Fitting a minibinder to a bacterial glycosyltransferase domain

A glutamine sits in a loop near the target's N-terminus, where it offers a binder both a side chain to lean on and a stretch of backbone to pair with. The target is a bacterial protein containing a glycosyltransferase subfamily 4-like N-terminal domain, and the binder was a 74-residue design built from β-strands. Every structure and binding effect here, however believable, was computed and not measured.

Target sequence: MKNKKIIIIASAIFPFQSPRANRATELAKEFGKQGHDVTIYGVLGDYDYSVFEAKNNVKVKNIEKMTFATLNSDNSGKETFLNKILRRLLGRWLEFPNIEFMFKMTKILKKEKGTDMLISIAYPHPIHWGCALAKARMGVKFPKLWVADCGDPYMGNPIETPVFYFKYIEKWFCRNVDYITIPIEEGRSAYYSDFRDKIKVIPQGFDFDLVRIDSKEPNNEVPTFIYSGVFYQGVRDPRVFLDYLSKVLINFKFIIYTQSKDILEPYKSKLGEKLIIKDYVTREELLVELAKADFLVNFENGNAVQSPSKLIDYALAKRPIMSVSSFAIDEDNIERFLKGDYSGKLEVHNIDQYDIRNVADKFISLSSGDLLK

Starting binder: MVVRILRFTNEKLRLELDNGDILDFDVLDIQMGFLFGDVRFLAEVLVKDKDGKRYVVIIEYDRRDRPRVDIKKL

Predicted structure:
Amino acid sequence: MKNKKIIIIASAIFPFQSPRANRATELAKEFGKQGHDVTIYGVLGDYDYSVFEAKNNVKVKNIEKMTFATLNSDNSGKETFLNKILRRLLGRWLEFPNIEFMFKMTKILKKEKGTDMLISIAYPHPIHWGCALAKARMGVKFPKLWVADCGDPYMGNPIETPVFYFKYIEKWFCRNVDYITIPIEEGRSAYYSDFRDKIKVIPQGFDFDLVRIDSKEPNNEVPTFIYSGVFYQGVRDPRVFLDYLSKVLINFKFIIYTQSKDILEPYKSKLGEKLIIKDYVTREELLVELAKADFLVNFENGNAVQSPSKLIDYALAKRPIMSVSSFAIDEDNIERFLKGDYSGKLEVHNIDQYDIRNVADKFISLSSGDLLK
Amino acid sequence: MVVRILRFTNEKLRLELDNGDILDFDVLDIQMGFLFGDVRFLAEVLVKDKDGKRYVVIIEYDRRDRPRVDIKKL
């Protein structure tokens, strides 16, 4: 039997939306689907989890009432200027109010007998510190494997460096954890060199089975291509591409699903029936429409790391992807795509690494002994 | 200007403005990802107010999951 007893601890979970809440929630759902004994802890509101628990085969439990930390609860009162300053100072110097998490973990973990794998999720990092404290207090009763999942580095954060004395608590937690998981390889160098061998790259997981997509080859009368997303002038900007398309002699249809309609207004008359602007639709509805296109358009902003969720949706549609710089188009590649030559398509390698099934399997592999140390 | 997210779920988005006003939206769609190099996490949220007007709410999360919010009317 391969079933594990798994405890996941996060500050927030479903129905809340944040990068960490979605990480914790999607892992818990997939572990429950695989038949593991899964308990997920978060700071809960008044939501009735009974349907979520039954649907996903997951137990949901509350982290005991947080006296000072209502991180994901609604705040109903106006905050005075003085209270804003005090909150900022306490947050900076003491990790207040999140430091309260540090002192809740031992009580939680003592209630959970025989845990095979503990996954603690930052931010906030005091959850990891609390797990380290629980390890010191519980000895052999502590979970068999502790994995600390980190969205962002703490002491190695390139934008906001914590106060110097927090390095001692980070080193302490890193010495005690079995593995540290990070979403991308580039984050490894933000950790102290002594602990980099504990770091495993496990990316964000996405549910690949949202919608069944008919993969039948499209049969469009003219080259038909789709972009879906938001435009930001000067960053993700369609205008250079649209200017070029205004000069193209080949007939085509460019369909754009966007809420950013103002930037497109000058091109309605220039492109006429070749430009079709549609209202934003749900992800499931969009995937069906993407699969009907001859090819898909991706706009790059010069950053190599794009939103993986958009590229995953494009890859799931199983159509060639033409990547276009907002500032410097490749006219020869565009002409090739318009003629059905997709040799210049964006290669989305190893898309399966983002499948929540594979992400969950990577966590389970850490507990099997085959990948230890 | 948005100063806080009061509620953000798969169904509801509630925002507090700097003048104390509350914006209350129904969530229609969420696209969540991250921007490497800046280590920010980005959410693009399609929402609808009580009158049926649609907006895209762009939420950039810092390294402590602290959001910065921008609202674009559709």

That glutamine is the target's Gln17. At the start, binder Phe8 made a backbone hydrogen bond with it, and binder Asn10 did the same with target Pro15. The binder's later strands and loops covered target residues including Pro19, Tyr232 and Tyr280. Each candidate was made by mutating the best design so far, called the reference, and was compared with it.

1. M32L made no appreciable difference to the ranking, so the starting design remained the reference. Methionine at this spot in the binder's third strand only grazed target Gln17, Asn22, Phe206 and Ser309, and leucine grazed all but Ser309. Binder Asp29 also slipped off target Tyr280. One lightly engaged hydrophobic side chain seemed about as good as another.

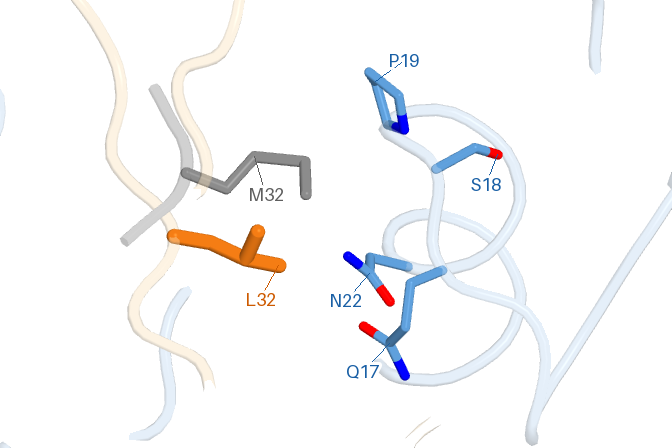
M32L near target Gln17, Ser18, Pro19 and Asn22, with the old side chain in gray, the new one in orange and the target's residues in blue. In every panel, a dashed line is a polar contact in that particular model; the text counts only contacts that most of the models share.

2. R4K+E44P ranked about level with the reference and was not kept. In the binder's first strand, Lys4 hydrogen-bonded to the backbone of target Asn75, a residue the arginine had only brushed. In the fourth strand, Glu44 had rested on target Val230, whereas the proline just reached target Tyr280. The two effects may have cancelled, or both may have been small.

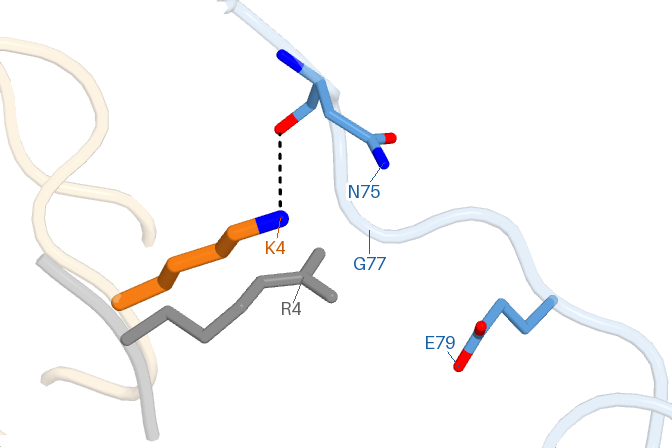
R4K with target Asn75, Gly77 and Glu79.

3. T9S+F36M brought neither a predicted gain nor a loss, and the reference stood. Both positions lie in binder loops. Serine sat against target Pro15 as threonine had, but Met36 found no lasting partner where the phenylalanine had leaned on target Val305. Elsewhere, binder Leu46 picked up target Gln259, and binder Gln31 lost its hydrogen bond to target Tyr280. The contact with Val305 appeared dispensable in this setting.

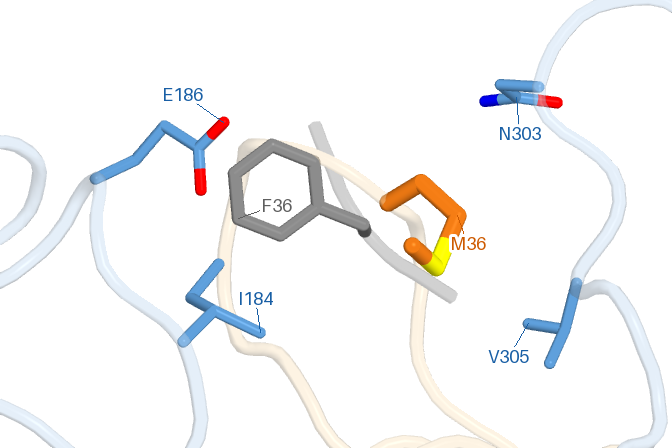
F36M with target Ile184, Glu186, Asn303 and Val305.

4. A43Y was predicted to bind more tightly and became the reference. The alanine, in the binder's fourth strand, had made no consistent contact with the target. Tyrosine lay against target Ser18 and Pro19 and formed hydrogen bonds to the Ser18 backbone and to target Asn22. A tyrosine combines a broad ring for packing with a hydroxyl for hydrogen bonding, which probably suited this partly polar patch that alanine was too short to reach.

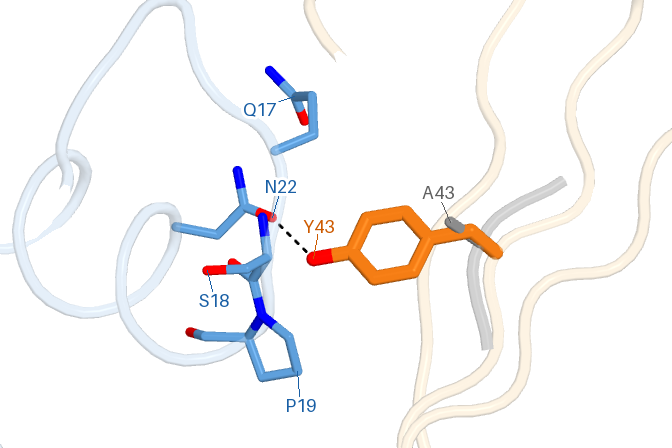
A43Y with target Gln17, Ser18, Pro19 and Asn22.

5. F8T ranked worse and was dropped. Like the phenylalanine, threonine in the binder's first strand kept the backbone hydrogen bond to target Gln17 and packed against that residue. Binder Asn10 even added a hydrogen bond to Gln17. The contacts alone therefore did not explain the loss, though the larger ring may have buried more surface or better supported the binder's fold.

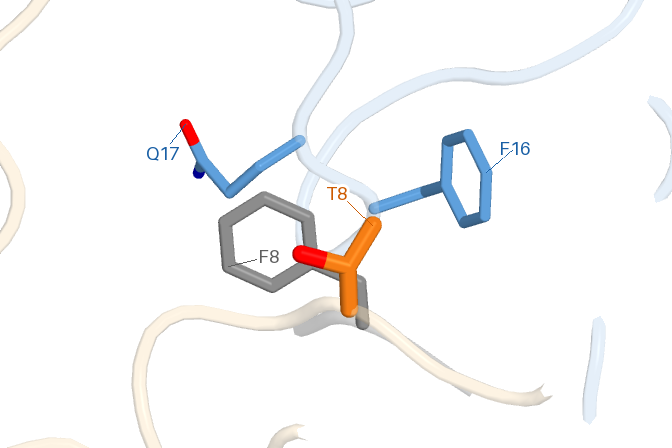
F8T with target Phe16 and Gln17.

6. N10V gave a predicted gain and was carried forward alongside Tyr43. This binder loop position kept its backbone hydrogen bond to target Pro15, and the valine now also nestled against target Phe14 and Pro15. Those nonpolar rings plausibly favored a small hydrophobic neighbor over an amide. Farther away, binder Asp29 gained a hydrogen bond to target Tyr280, while binder Phe36 let go of target Leu311 and Tyr354.

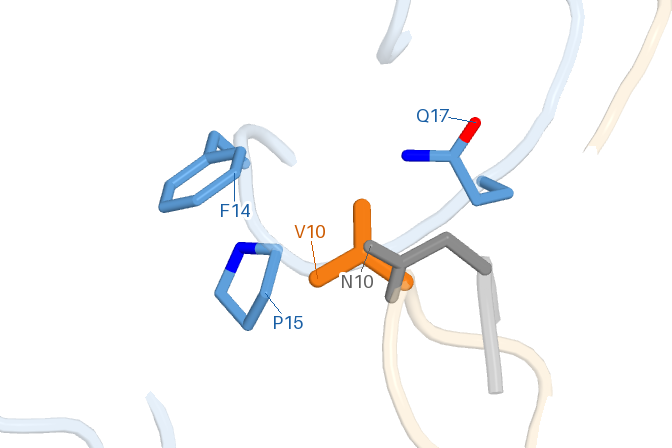
N10V with target Phe14, Pro15 and Gln17.

7. With I30A, the ranking stayed essentially where it was, as did the reference. Isoleucine in the binder's third strand had pressed on target Gln17, which alanine scarcely reached. Binder Val10 moved into contact with Gln17, and the backbone of binder Arg63 bonded to target Asn157, but binder Gln31 lost its hold on target Tyr280. A large side chain at position 30 seemed unnecessary, perhaps because Val10 could cover for it.

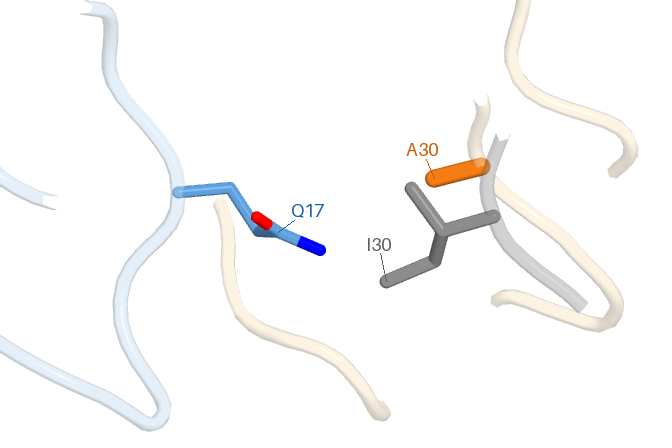
I30A with target Gln17.

8. Y43P+Y61M produced a large predicted loss and was discarded. Proline at binder position 43 gave up the tyrosine's packing and hydrogen bonds with target Ser18 and Asn22. In the fifth strand, Tyr61 had rested on target Pro19, while methionine merely skimmed target residues 17 to 19. The binder shifted on the target, and its Asp29 and Gln31 lost their hydrogen bonds to target Tyr280, although binder Glu44 found a salt bridge with target Arg236. Removing both rings from this patch was the likely cause, and proline, which lacks a backbone NH, may also have disturbed the strand. The loss could not be divided between the two mutations.

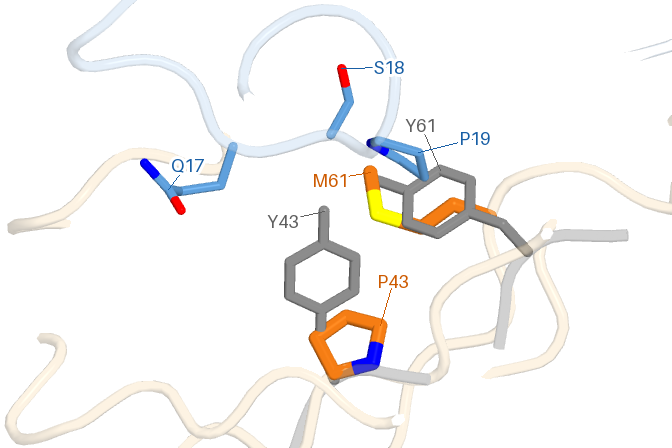
Y43P+Y61M with target Gln17, Ser18 and Pro19, the old binder laid onto the new pose.

9. G37E was predicted to bind about as well as the reference and was not adopted. The glycine, in a binder loop, had no regular partner on the target, and glutamate reached over to target Ala304. There was evidently room for a side chain, but an alanine offers a carboxylate no charge to pair with, which may be why the contact added little.

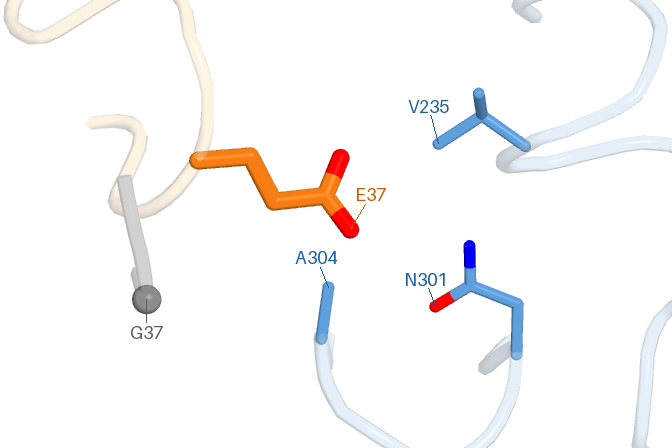
G37E with target Val235, Asn301 and Ala304, the old binder laid onto the new pose.

10. F41L also left the ranking unmoved, so Phe41 stayed. From the binder's fourth strand, phenylalanine had touched target Pro19 and Gln204, and leucine kept only Pro19. Nearby, binder Met32, Phe34 and Phe36 gained contacts with target Phe206, Ile312 and Leu311, respectively. This repacking may have made up for the missing ring.

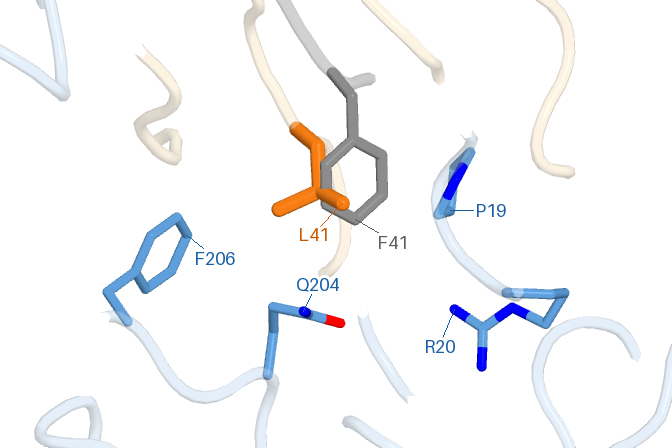
F41L with target Pro19, Arg20, Gln204 and Phe206.

11. For L42G, the prediction was no real change, and the reference was retained. Neither leucine nor glycine at this position in the binder's fourth strand engaged the target consistently. The only addition was a hydrogen bond from the backbone of binder Arg63 to target Asn157. Side chains alternate between the faces of a strand, so position 42 could plausibly sit between two contact residues and still contribute little.

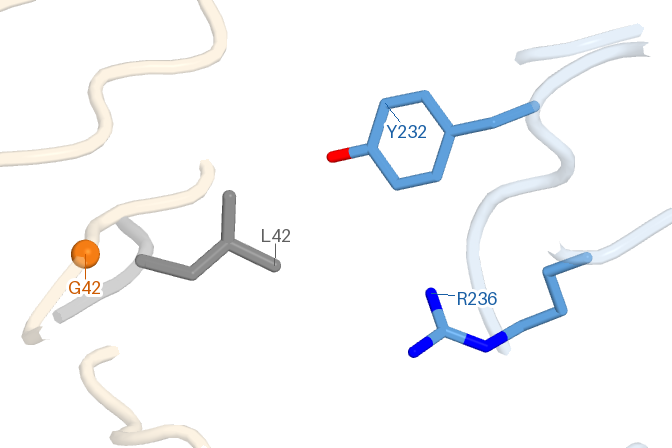
L42G with target Tyr232 and Arg236.

12. F34L+V39G ranked better and took over as the reference. In the binder's third strand, Leu34 kept the phenylalanine's contacts with target Gln204, Phe206 and Tyr354 but not with Pro308. In the fourth, Val39 had sat on target Ile184, which glycine hardly touched. The new contacts appeared elsewhere: binder Met32 settled on target Phe206, binder Asp62 met target Ile159, and the binder's Arg63 backbone bonded to target Asn157. Trimming bulk may have let the binder seat more comfortably, but neither mutation was tried alone, so the credit belonged to the pair.

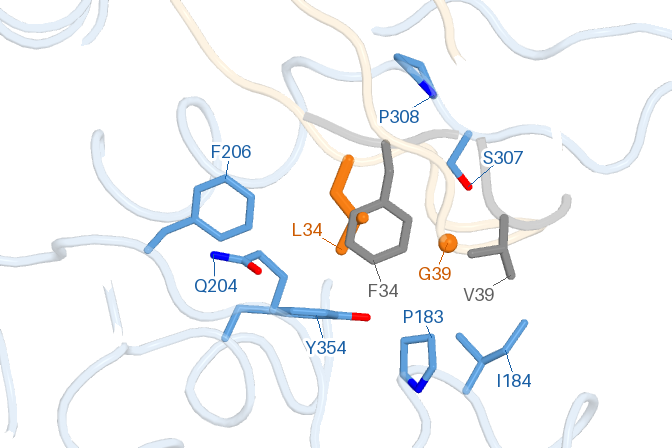
F34L+V39G with target Pro183, Ile184, Gln204, Phe206, Ser307, Pro308 and Tyr354.

13. G37K was predicted to bind more weakly and was set aside. In this reference the loop glycine lay lightly against target Val305 and Gln306, whereas lysine held no stable contact and the binder changed position. Binder Arg7 bonded to target Asn72, and binder Met32 reached target Pro19 and Ser309, but binder Asp29 left target Thr282 and binder Gln31 left target Tyr280. Since glutamate had been tolerated here, a strict need for glycine seemed unlikely. The positive charge may have mattered, or the loop may have had less freedom after F34L+V39G.

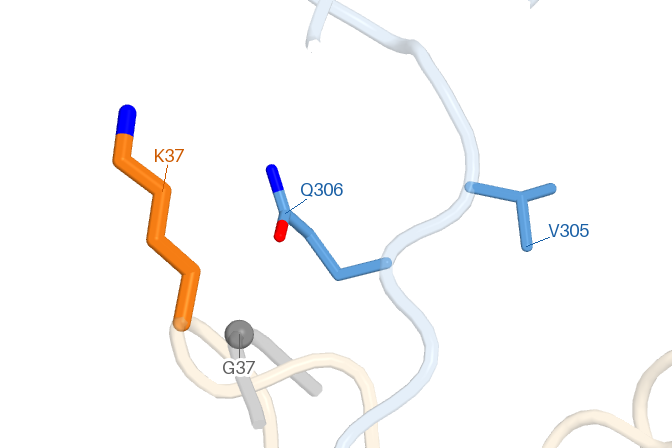
G37K with target Val305 and Gln306.

14. R7F came out as a predicted loss, leaving the reference in place. Arginine in the binder's first strand had only glanced off target Phe16, and the new ring stacked up more contact with it. Binder Glu44 also formed a salt bridge with target Arg236, and binder Leu46 and Arg54 engaged target Gln259. However, binder Asp29 lost target Thr282, and binder Gln31 lost both its packing on target Tyr280 and its hydrogen bond to the backbone of target Val281. The local improvement was apparently outweighed by a loosening elsewhere.

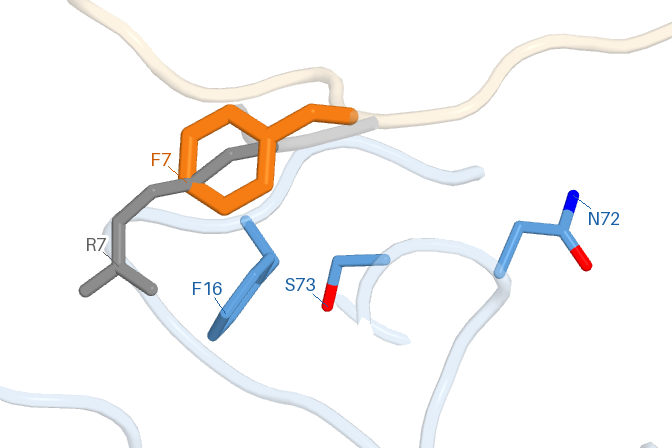
R7F with target Phe16, Asn72 and Ser73.

15. M32Q ranked worse and was not taken up. By now the methionine in the binder's third strand lay against target Asn22 and Phe206, and glutamine retained only Phe206. Binder Leu35 gained target Pro308, but the contacts of binder Asp29, Asp62 and Arg63 with target Thr282, Ile159 and Asn157, respectively, disappeared. Leucine had been harmless here in the starting design, so the likeliest reading was that a polar amide suited the space beside Phe206 less well than a hydrophobic side chain.

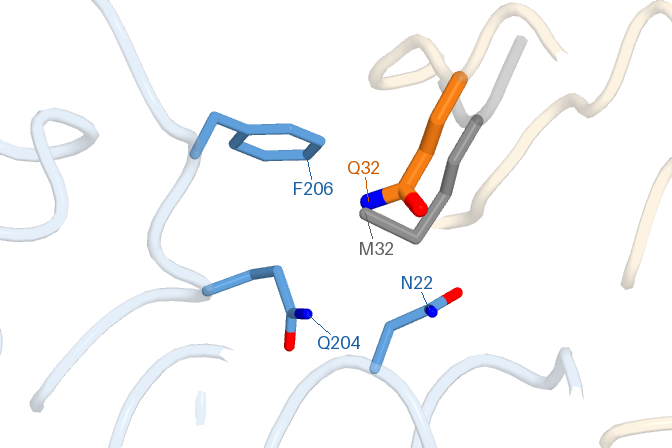
M32Q with target Asn22, Gln204 and Phe206.

The best design overall was candidate 12, which carried N10V+F34L+V39G+A43Y. It ranked far better than the starting design, and its interface was predicted with confidence.

Final binder: MVVRILRFTVEKLRLELDNGDILDFDVLDIQMGLLFGDGRFLYEVLVKDKDGKRYVVIIEYDRRDRPRVDIKKL

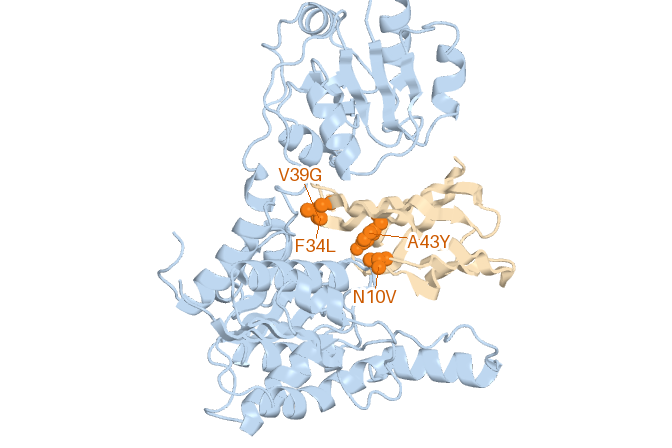
The whole final complex, with the target in pale blue, the binder in pale orange and the side chains that differ from the start as orange spheres.

For this target, the predictions favor a binder that closely covers the stretch from target Phe14 to Asn22. Binder positions 8 and 10 pair with its backbone, with phenylalanine preferred over threonine at 8 and valine over asparagine at 10. Tyrosine at binder position 43 supplies both packing and hydrogen bonds around target Ser18, Pro19 and Asn22, with binder Phe41 and Tyr61 also resting on Pro19. Beside target Phe206, the models favor a hydrophobic residue at binder position 32, and the smaller Leu34 and Gly39 as a pair.

Polar contacts complete the modelled interface. Binder Asp29 and Gln31 hold the target's Tyr280 region, and binder Arg40, Arg64 and Asp65 form salt bridges with target Asp152, Glu160 and Arg20, respectively, though none of these binder positions was mutated. Binder positions 30 and 42 tolerated smaller residues. The predictions argue against replacing both binder tyrosines at 43 and 61, and against threonine at 8, phenylalanine at 7, glutamine at 32 or lysine at 37. They also suggest judging a mutation across the whole interface, since a new contact in one place often came with losses in another.